Client: What is the target, and where is the site?

Consultant: It is a metal-sulfur cluster assembly factor from the Terrabacteria group, possibly one domain of it. The site spans several loops and helical stretches near its C-terminus. Every structure and binding effect here is a prediction model's presumably reasonable guess, and nothing is measured.

Client: These are the sequences.

Target: MTEQEAWQALAGVVDPELGIDIVELGLVYRVEVDEHVVSVLMTLTTPGCPLHDVIVDGVERALTREGGQRVEVELTFDPPWDPERIGVAGLRDLGAPGSGG

Starting binder: SEERERALARMRRKFARRMGEKAATEMLEELLRVAENTEDLDERTQFEALLRAGRRVGRKYGVSDRMANIMTYVFYRIEREYA

Co-folded model of the target and the binder:
């Protein structure tokens, strides 16, 4: 899969508590794709988040294809996540003003 | 303003789906109260006070700190947008 396809697949992974996809929440810091590997660098909204396994498993499933590249997911908290990373659509889904803010 | 009030009402409804109607209503009321009482503080200090207030209400209703912090942030964004 291409990098663009990987970003699209990741946008299908939903945080089960918030009901917003992890790309819109700003949890995905980097995606790198080569012939052999789809590599994702991502974070969680807090260290020790109880949803850790659910979200990481969802990422692995979203990127796994039969006969496709190996999937590698790395968690980091540097920089730590903060709510400013939530995209405009995600903030709107939570009730914030639209593109103006 | 009417736009601000509509945005706050929408936010309350969105978070009520996630934490329950009573928790979301009480959290919004407390955030409004604290925001009024801290309006002369700097931005960082006010936001920290709001985060503490949101978590305090959240714990009363079994709402995670992360959910409370996110609602507080959205509240703060609405307040800054329409201030």
């Amino acid at each position: 899969m291409t990098e663009q396809e990987a970003w699209q697949a990741l946008a299908g992974v939903v945080d089960p508590e918030l009901g917003i996809d992890i790309v819109e929440l700003g949890l995905v810091y980097r995606v790198e794709v080569d012939e052999h590997v789809v590599s994702v660098l991502m974070t969680l909204t807090t260290p020790g988040c109880p949803l850790h396994d659910v979200i990481v498993d969802g990422v692995e499933r979203a990127l796994t294809r039969e006969g496709g590249q190996r999937v590698e997911v790395e968690l980091t908290f540097d920089p730590p996540w903060d709510p400013e990373r939530i995209g405009v659509a995600g903030l709107r889904d939570l009730g914030a003003p639209g593109s103006g803010g | 303003s009417e736009e601000r009030e509509r945005a706050l009402a929408r936010m309350r409804r969105k978070f009520a789906r996630r934490m329950g109607e009573k928790a979301a209503t009480e959290m919004l009321e407390e955030l409004l109260r604290v925001a009024e009482n801290t309006e002369d503080l700097d931005e960082r200090t006010q936001f920290e006070a709001l985060l503490r207030a949101g978590r305090r209400v959240g714990r009363k209703y079994g709402v995670s700190d992360r959910m409370a912090n996110i609602m507080t942030y959205v509240f703060y964004r609405i307040e800054r947008e329409y201030a």

What does p.Lys14Arg/p.Ile70Lys do to the binder?

Consultant: Lys14, in helix 1, touches target Asp93 and Leu94; Ile70, in helix 4, touches target Leu18 and Trp81. The variant is a far poorer predicted binder, with no reliable placement. Burying lysine's charge against hydrophobic residues is the likely cost.

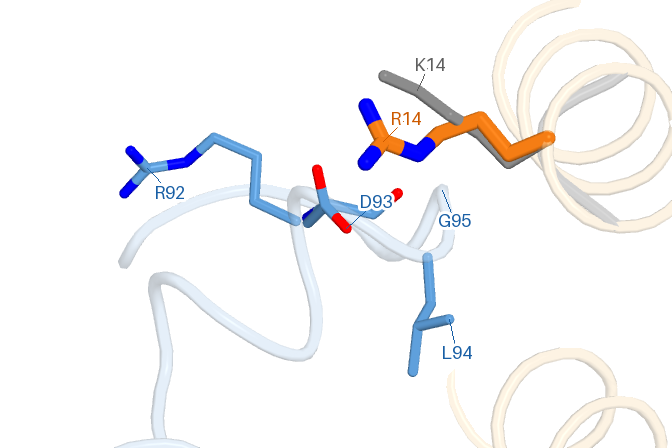
Binder p.Lys14Arg, overlaid on the earlier pose near target Asp93 and Leu94, with the old side chain gray, the new orange and target residues blue. Each close-up shows one of several predicted models, with close polar atoms joined by dashes; only those that persist from model to model count as bonds in the text.

Client: And p.Arg66Tyr/p.Met67Phe/p.Glu81Ala?

Consultant: In helix 4, Arg66 forms salt bridges with target Asp15 and Glu17 and hydrogen-bonds to Thr45. Met67 touches target Glu17 and Leu18, and Glu81 touches target Pro97. By the model, binding becomes much less likely, and the docking is uncertain. Two adjacent rings may crowd these loops.

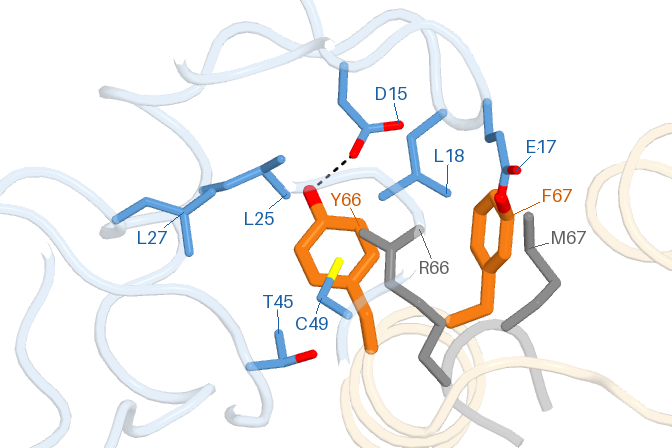
Binder p.Arg66Tyr/p.Met67Phe near target Asp15, Glu17, Leu18 and Thr45.

Client: What about p.Arg66Thr?

Consultant: This replaces the same salt-bridging arginine. The variant is far superior by the score and becomes the best design so far. Thr66 rests against target Thr45, while the salt bridges go, as do binder Met11's contact with target Gly95 and Ile78's with Ala96. Contacts don't explain the gain; perhaps a compact residue fits more easily.

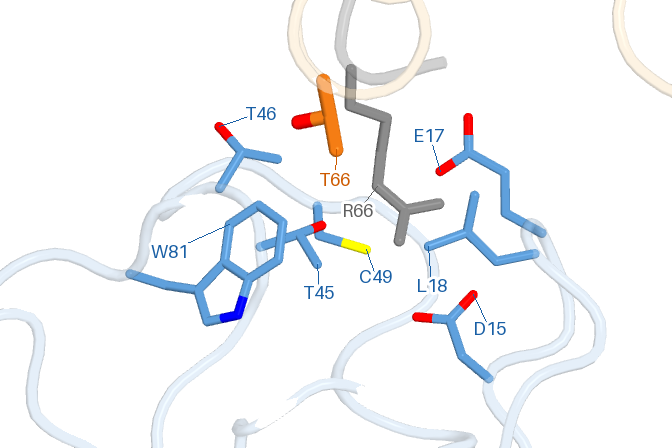
Binder p.Arg66Thr near target Asp15, Glu17 and Thr45.

Client: How does p.Lys14Arg/p.Gly54Ala/p.Arg77Leu fare?

Consultant: Lys14 lies against target Asp93 and Leu94, Gly54 in helix 3 has no stable contact, and Arg77 in helix 4 grazes target Leu91 and Pro97. This is a better predicted binder, and all three substitutions carry forward. Arg14 hydrogen-bonds to the backbone of target Arg92 and Asp93. Leu77 meets target Pro97, which binder Tyr82 leaves. Leucine may suit that nonpolar patch and alanine may steady its helix, but none is isolated.

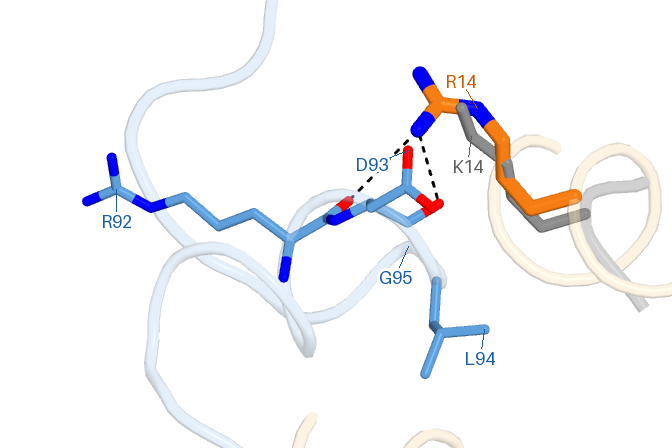
Binder p.Lys14Arg beside target Arg92, Asp93 and Leu94.

Client: Next, p.Arg14Ala/p.Phe15Asp?

Consultant: Arg14 makes those backbone bonds, and both residues touch target Leu94. The result is far inferior by the score, without a dependable pose. Leu94 probably loses its cover and gains an unwelcome charged neighbor.

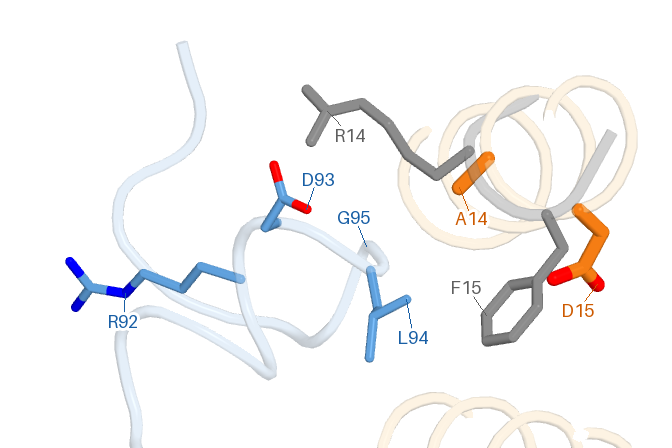
Binder p.Arg14Ala/p.Phe15Asp, overlaid on the earlier pose near target Asp93 and Leu94.

Client: What happens with p.Asn69Thr/p.Leu77Tyr?

Consultant: Asn69, in helix 4, brushes target Pro83, and Leu77 sits against target Pro97. The model finds this variant much less likely to bind. Thr69 touches target Pro83 and Tyr77 reaches Leu91 and Ala96. Other contacts appear, but binder Ile70 loses target Pro83. The larger ring may shift the helix.

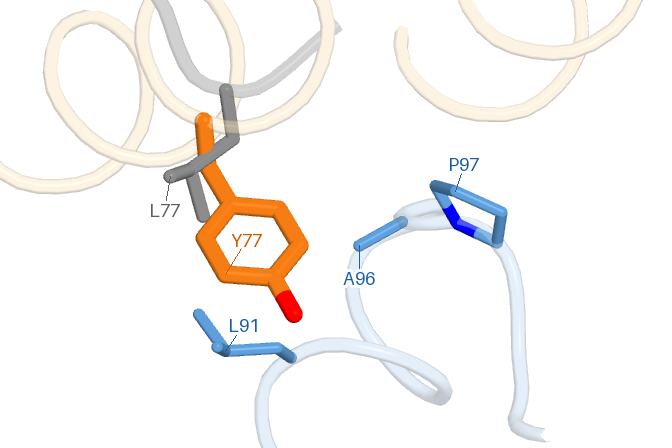
Binder p.Leu77Tyr near target Leu91, Ala96 and Pro97.

Client: And p.Arg18Lys/p.Thr66Val?

Consultant: Binder Arg18, in helix 1, hydrogen-bonds to target Leu18's backbone, pairs with Asp93 and touches Leu94. Thr66 meets target Thr45. Together the substitutions give a much poorer predicted binder. Lys18 keeps the backbone bond but loses the salt bridge, while Val66 adds contact with target Trp81. The missing charge pair or threonine's hydroxyl could matter.

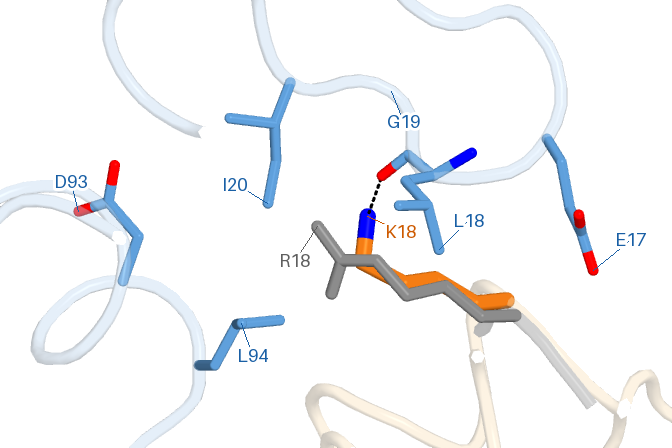
Binder p.Arg18Lys near target Leu18, Asp93 and Leu94.

Client: What of p.Ala83Pro?

Consultant: Binder Ala83 ends the chain, without steady target contact. By the score, the variant is about level with the best design so far and is not kept. Proline makes no lasting contact either, which probably explains it.

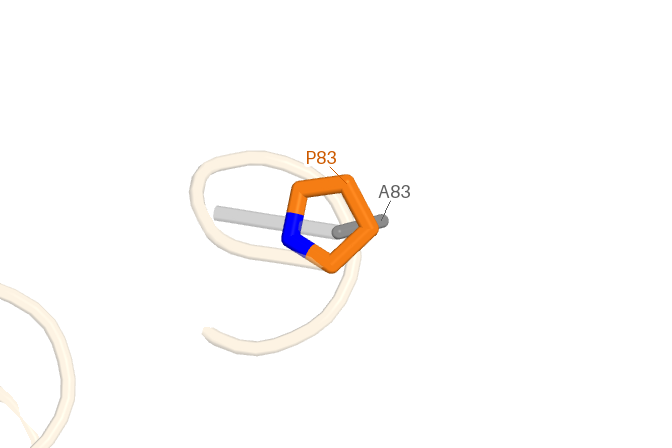
Binder p.Ala83Pro, with no target residue close enough to draw.

Client: How about p.Arg10Gly/p.Arg18Ala/p.Ile78Ala?

Consultant: Arg10, in helix 1, skims target Gly95, Arg18 links target Leu18 and Asp93, and Ile78, in helix 4, touches target Pro97. Binding is far less likely by the model, which cannot place the binder with confidence. Losing Arg18's polar bonds is a plausible cause, though glycine may also loosen the helix.

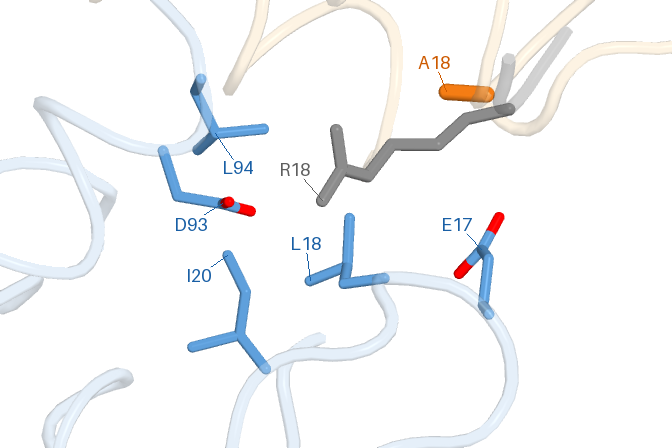
Binder p.Arg18Ala, overlaid on the earlier pose near target Leu18 and Asp93.

Client: And p.Tyr73Leu?

Consultant: Tyr73, in helix 4, spans target Pro83, Glu84 and Leu91. This single substitution makes a far poorer predicted binder. Leucine retains only Pro83, and Thr66's new contacts with target Thr46 and Trp81 don't compensate. The patch apparently needs a broad ring.

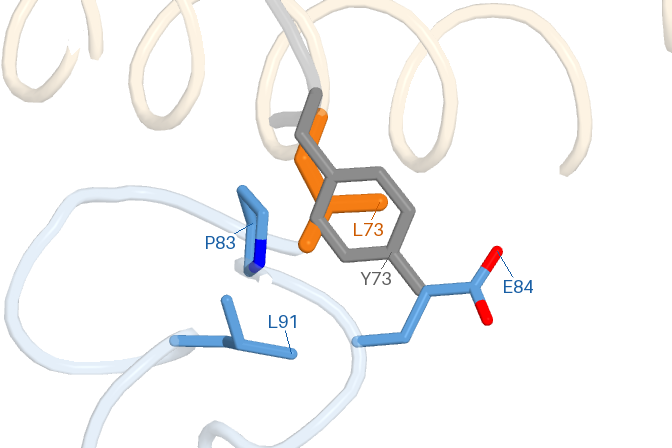
Binder p.Tyr73Leu near target Pro83, Glu84 and Leu91.

Client: What does p.Tyr73Asn/p.Glu81Arg give?

Consultant: It replaces that tyrosine and the glutamate against target Pro97. The variant is much inferior by the score and has no trustworthy pose. Small, polar asparagine probably cannot cover the tyrosine's patch; the charge reversal may contribute.

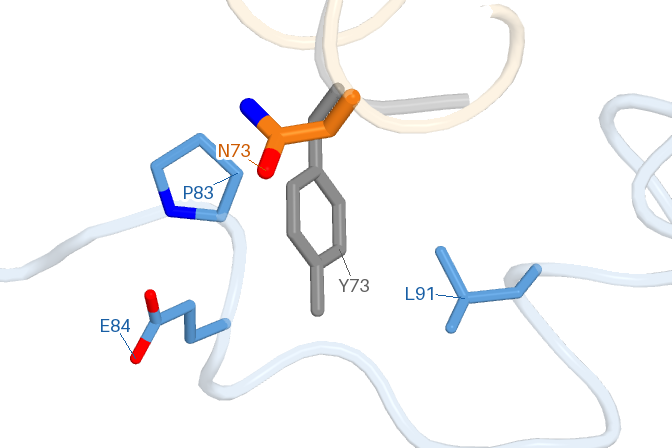
Binder p.Tyr73Asn near target Pro83, Glu84 and Leu91.

Client: Then p.Ile70Val/p.Glu81Leu?

Consultant: Ile70 nestles among target Leu18, Trp81, Pro83 and Ile86, and binder Glu81 touches target Pro97. The pair is less likely to bind, by the model. Both new residues keep those partners, while Thr66 gains a hydrogen bond to target Thr46 and Leu77 reaches target Leu91. The contacts leave the decline unexplained.

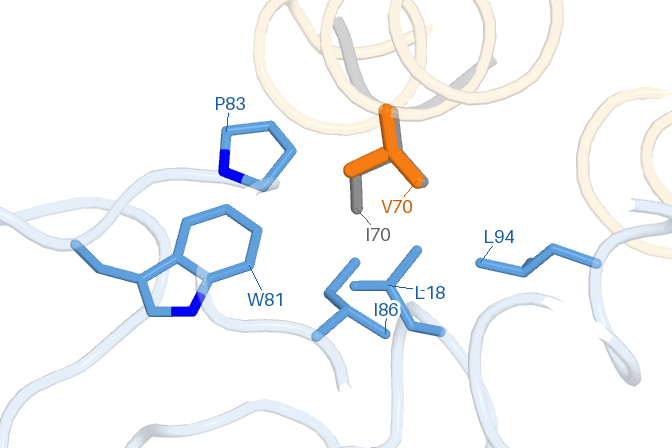
Binder p.Ile70Val among target Leu18, Trp81, Pro83 and Ile86.

Client: And p.Arg14Gln/p.Ser64Asp/p.Met67Gly?

Consultant: Arg14 bonds to the target backbone, loop residue Ser64 hydrogen-bonds to target Glu17, and Met67 covers target Glu17 and Leu18. A far poorer predicted binder results, with no settled docking. Aspartate may repel Glu17, and glycine gives up methionine's packing.

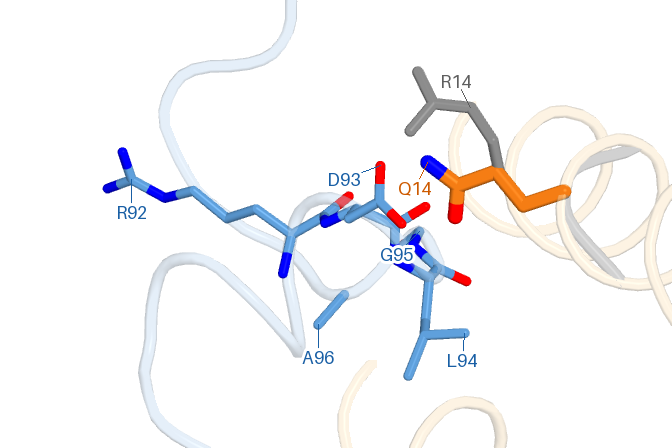
Binder p.Arg14Gln, overlaid on the earlier pose near target Arg92, Asp93 and Leu94.

Client: What about p.Arg14Lys?

Consultant: Arg14 holds the backbone of target Arg92 and Asp93 and touches Leu94. By the model, binding is about as likely as before, so arginine stays. Lysine lies against Asp93 and Leu94 without those bonds. They seem dispensable, suggesting that the earlier three-part gain owes more to Ala54 or Leu77.

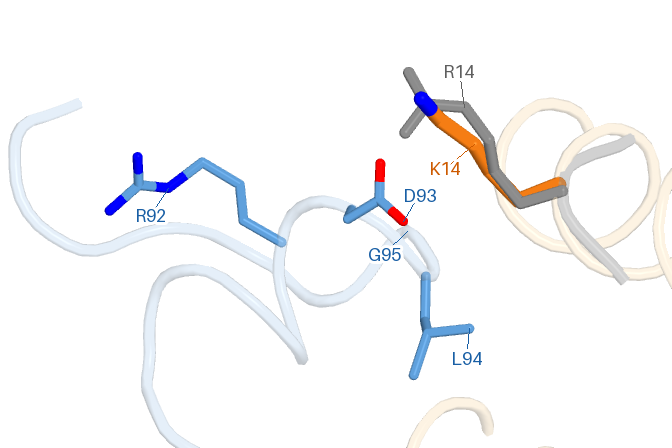
Binder p.Arg14Lys beside target Arg92, Asp93 and Leu94.

Client: And p.Lys60Arg?

Consultant: Lys60, in helix 3, has no persistent target contact. The variant is a comparable predicted binder and is not adopted. Arginine also stays clear of the target and preserves the charge, so presumably little changes.

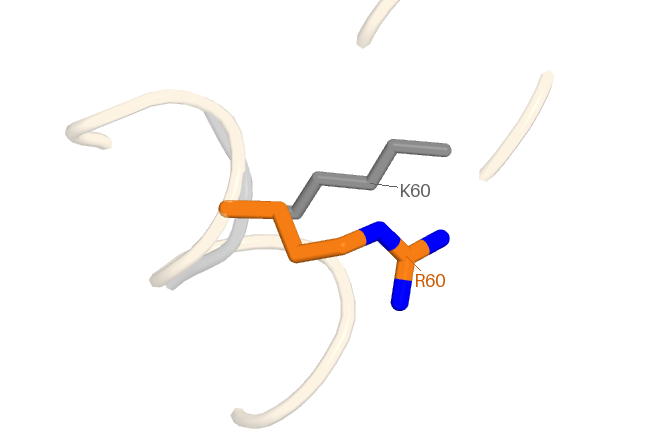
Binder p.Lys60Arg, with no target residue near enough to show.

Client: How does p.Phe47Arg/p.Ile70Val do?

Consultant: Phe47, in helix 3, lacks steady target contact, while Ile70 fills the hydrophobic patch around target Trp81. The variant is superior by the score and is now the best design so far. Arg47 forms a salt bridge with target Glu84, Val70 keeps isoleucine's partners, and Leu77 touches target Leu91. Since Val70 also appears in a poorer variant, the new salt bridge is the likelier cause, though it is not isolated.

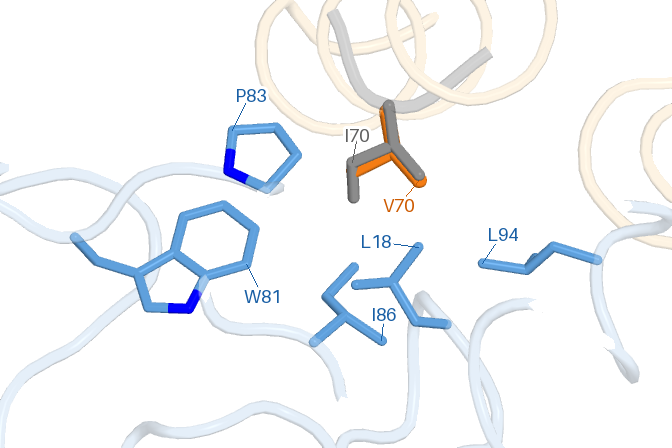
Binder p.Ile70Val near target Leu18, Trp81, Pro83 and Ile86.

Client: And p.Arg14Leu/p.Tyr73Trp/p.Leu77Ala?

Consultant: Arg14 bonds to the target backbone, Tyr73 covers target Pro83, Glu84 and Leu91, and Leu77 also meets Leu91. The model rates this variant far less likely to bind. Trp73 keeps tyrosine's partners, but Leu14 touches only target Leu94, and Ala77 just grazes target Ala96 and Pro97. Binder Tyr82 regains target Pro97, while Arg18 loses its salt bridge to target Asp93. That loss and the thinner packing may both count.

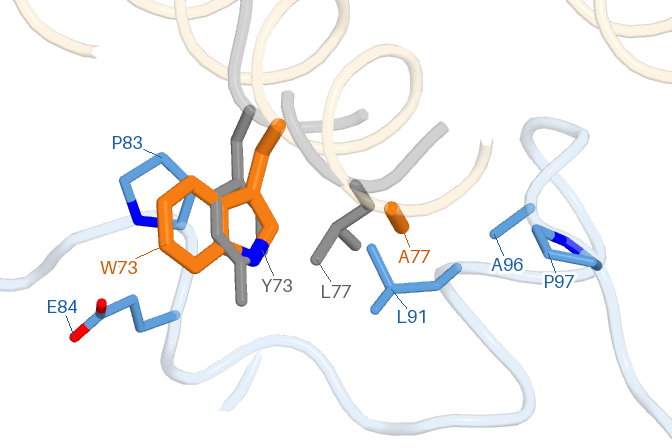
Binder p.Tyr73Trp/p.Leu77Ala near target Pro83, Glu84, Leu91 and Pro97.

Client: Which design is best overall?

Consultant: The one carrying p.Lys14Arg/p.Phe47Arg/p.Gly54Ala/p.Arg66Thr/p.Ile70Val/p.Arg77Leu. It is a far better predicted binder than the start, with a confidently modelled interface.

Its sequence: SEERERALARMRRRFARRMGEKAATEMLEELLRVAENTEDLDERTQREALLRAARRVGRKYGVSDTMANVMTYVFYLIEREYA

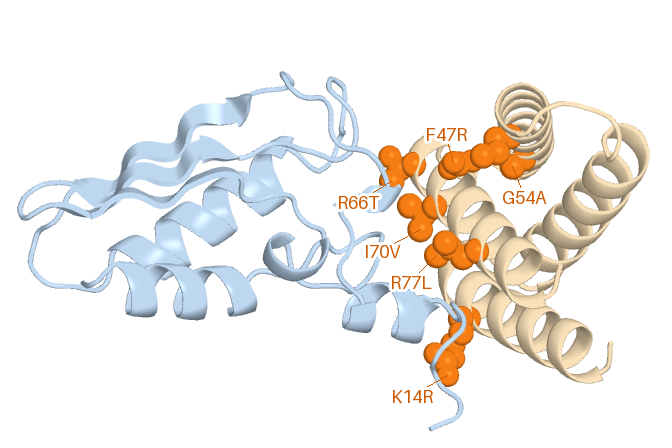
The final complex, with the target pale blue, the binder pale orange and side chains differing from the start as orange spheres.

Client: So what does this target want from a binder?

Consultant: The predictions favor a hydrophobic face on binder helix 4: Met67 against target Leu18, valine or isoleucine at 70 by target Trp81, Tyr73 across target Pro83, Glu84 and Leu91, Val74 against target Leu94, and Leu77 by target Leu91. From helix 1, Phe15 and either arginine or lysine at 14 cover target Leu94.

Around that face, they favor binder Arg18 pairing with target Asp93, Arg47 with target Glu84, Ser64 bonding to target Glu17, and compact Thr66 against target Thr45. Single substitutions give the clearest support to Thr66 and Tyr73; the rest is less certain.

They disfavor shrinking Tyr73 and, judging from combined substitutions, replacing Arg18, putting charge at binder positions 15 or 70, acid at 64, or rings at 66, 67 and 77. Extra contacts alone do not make a better predicted binder.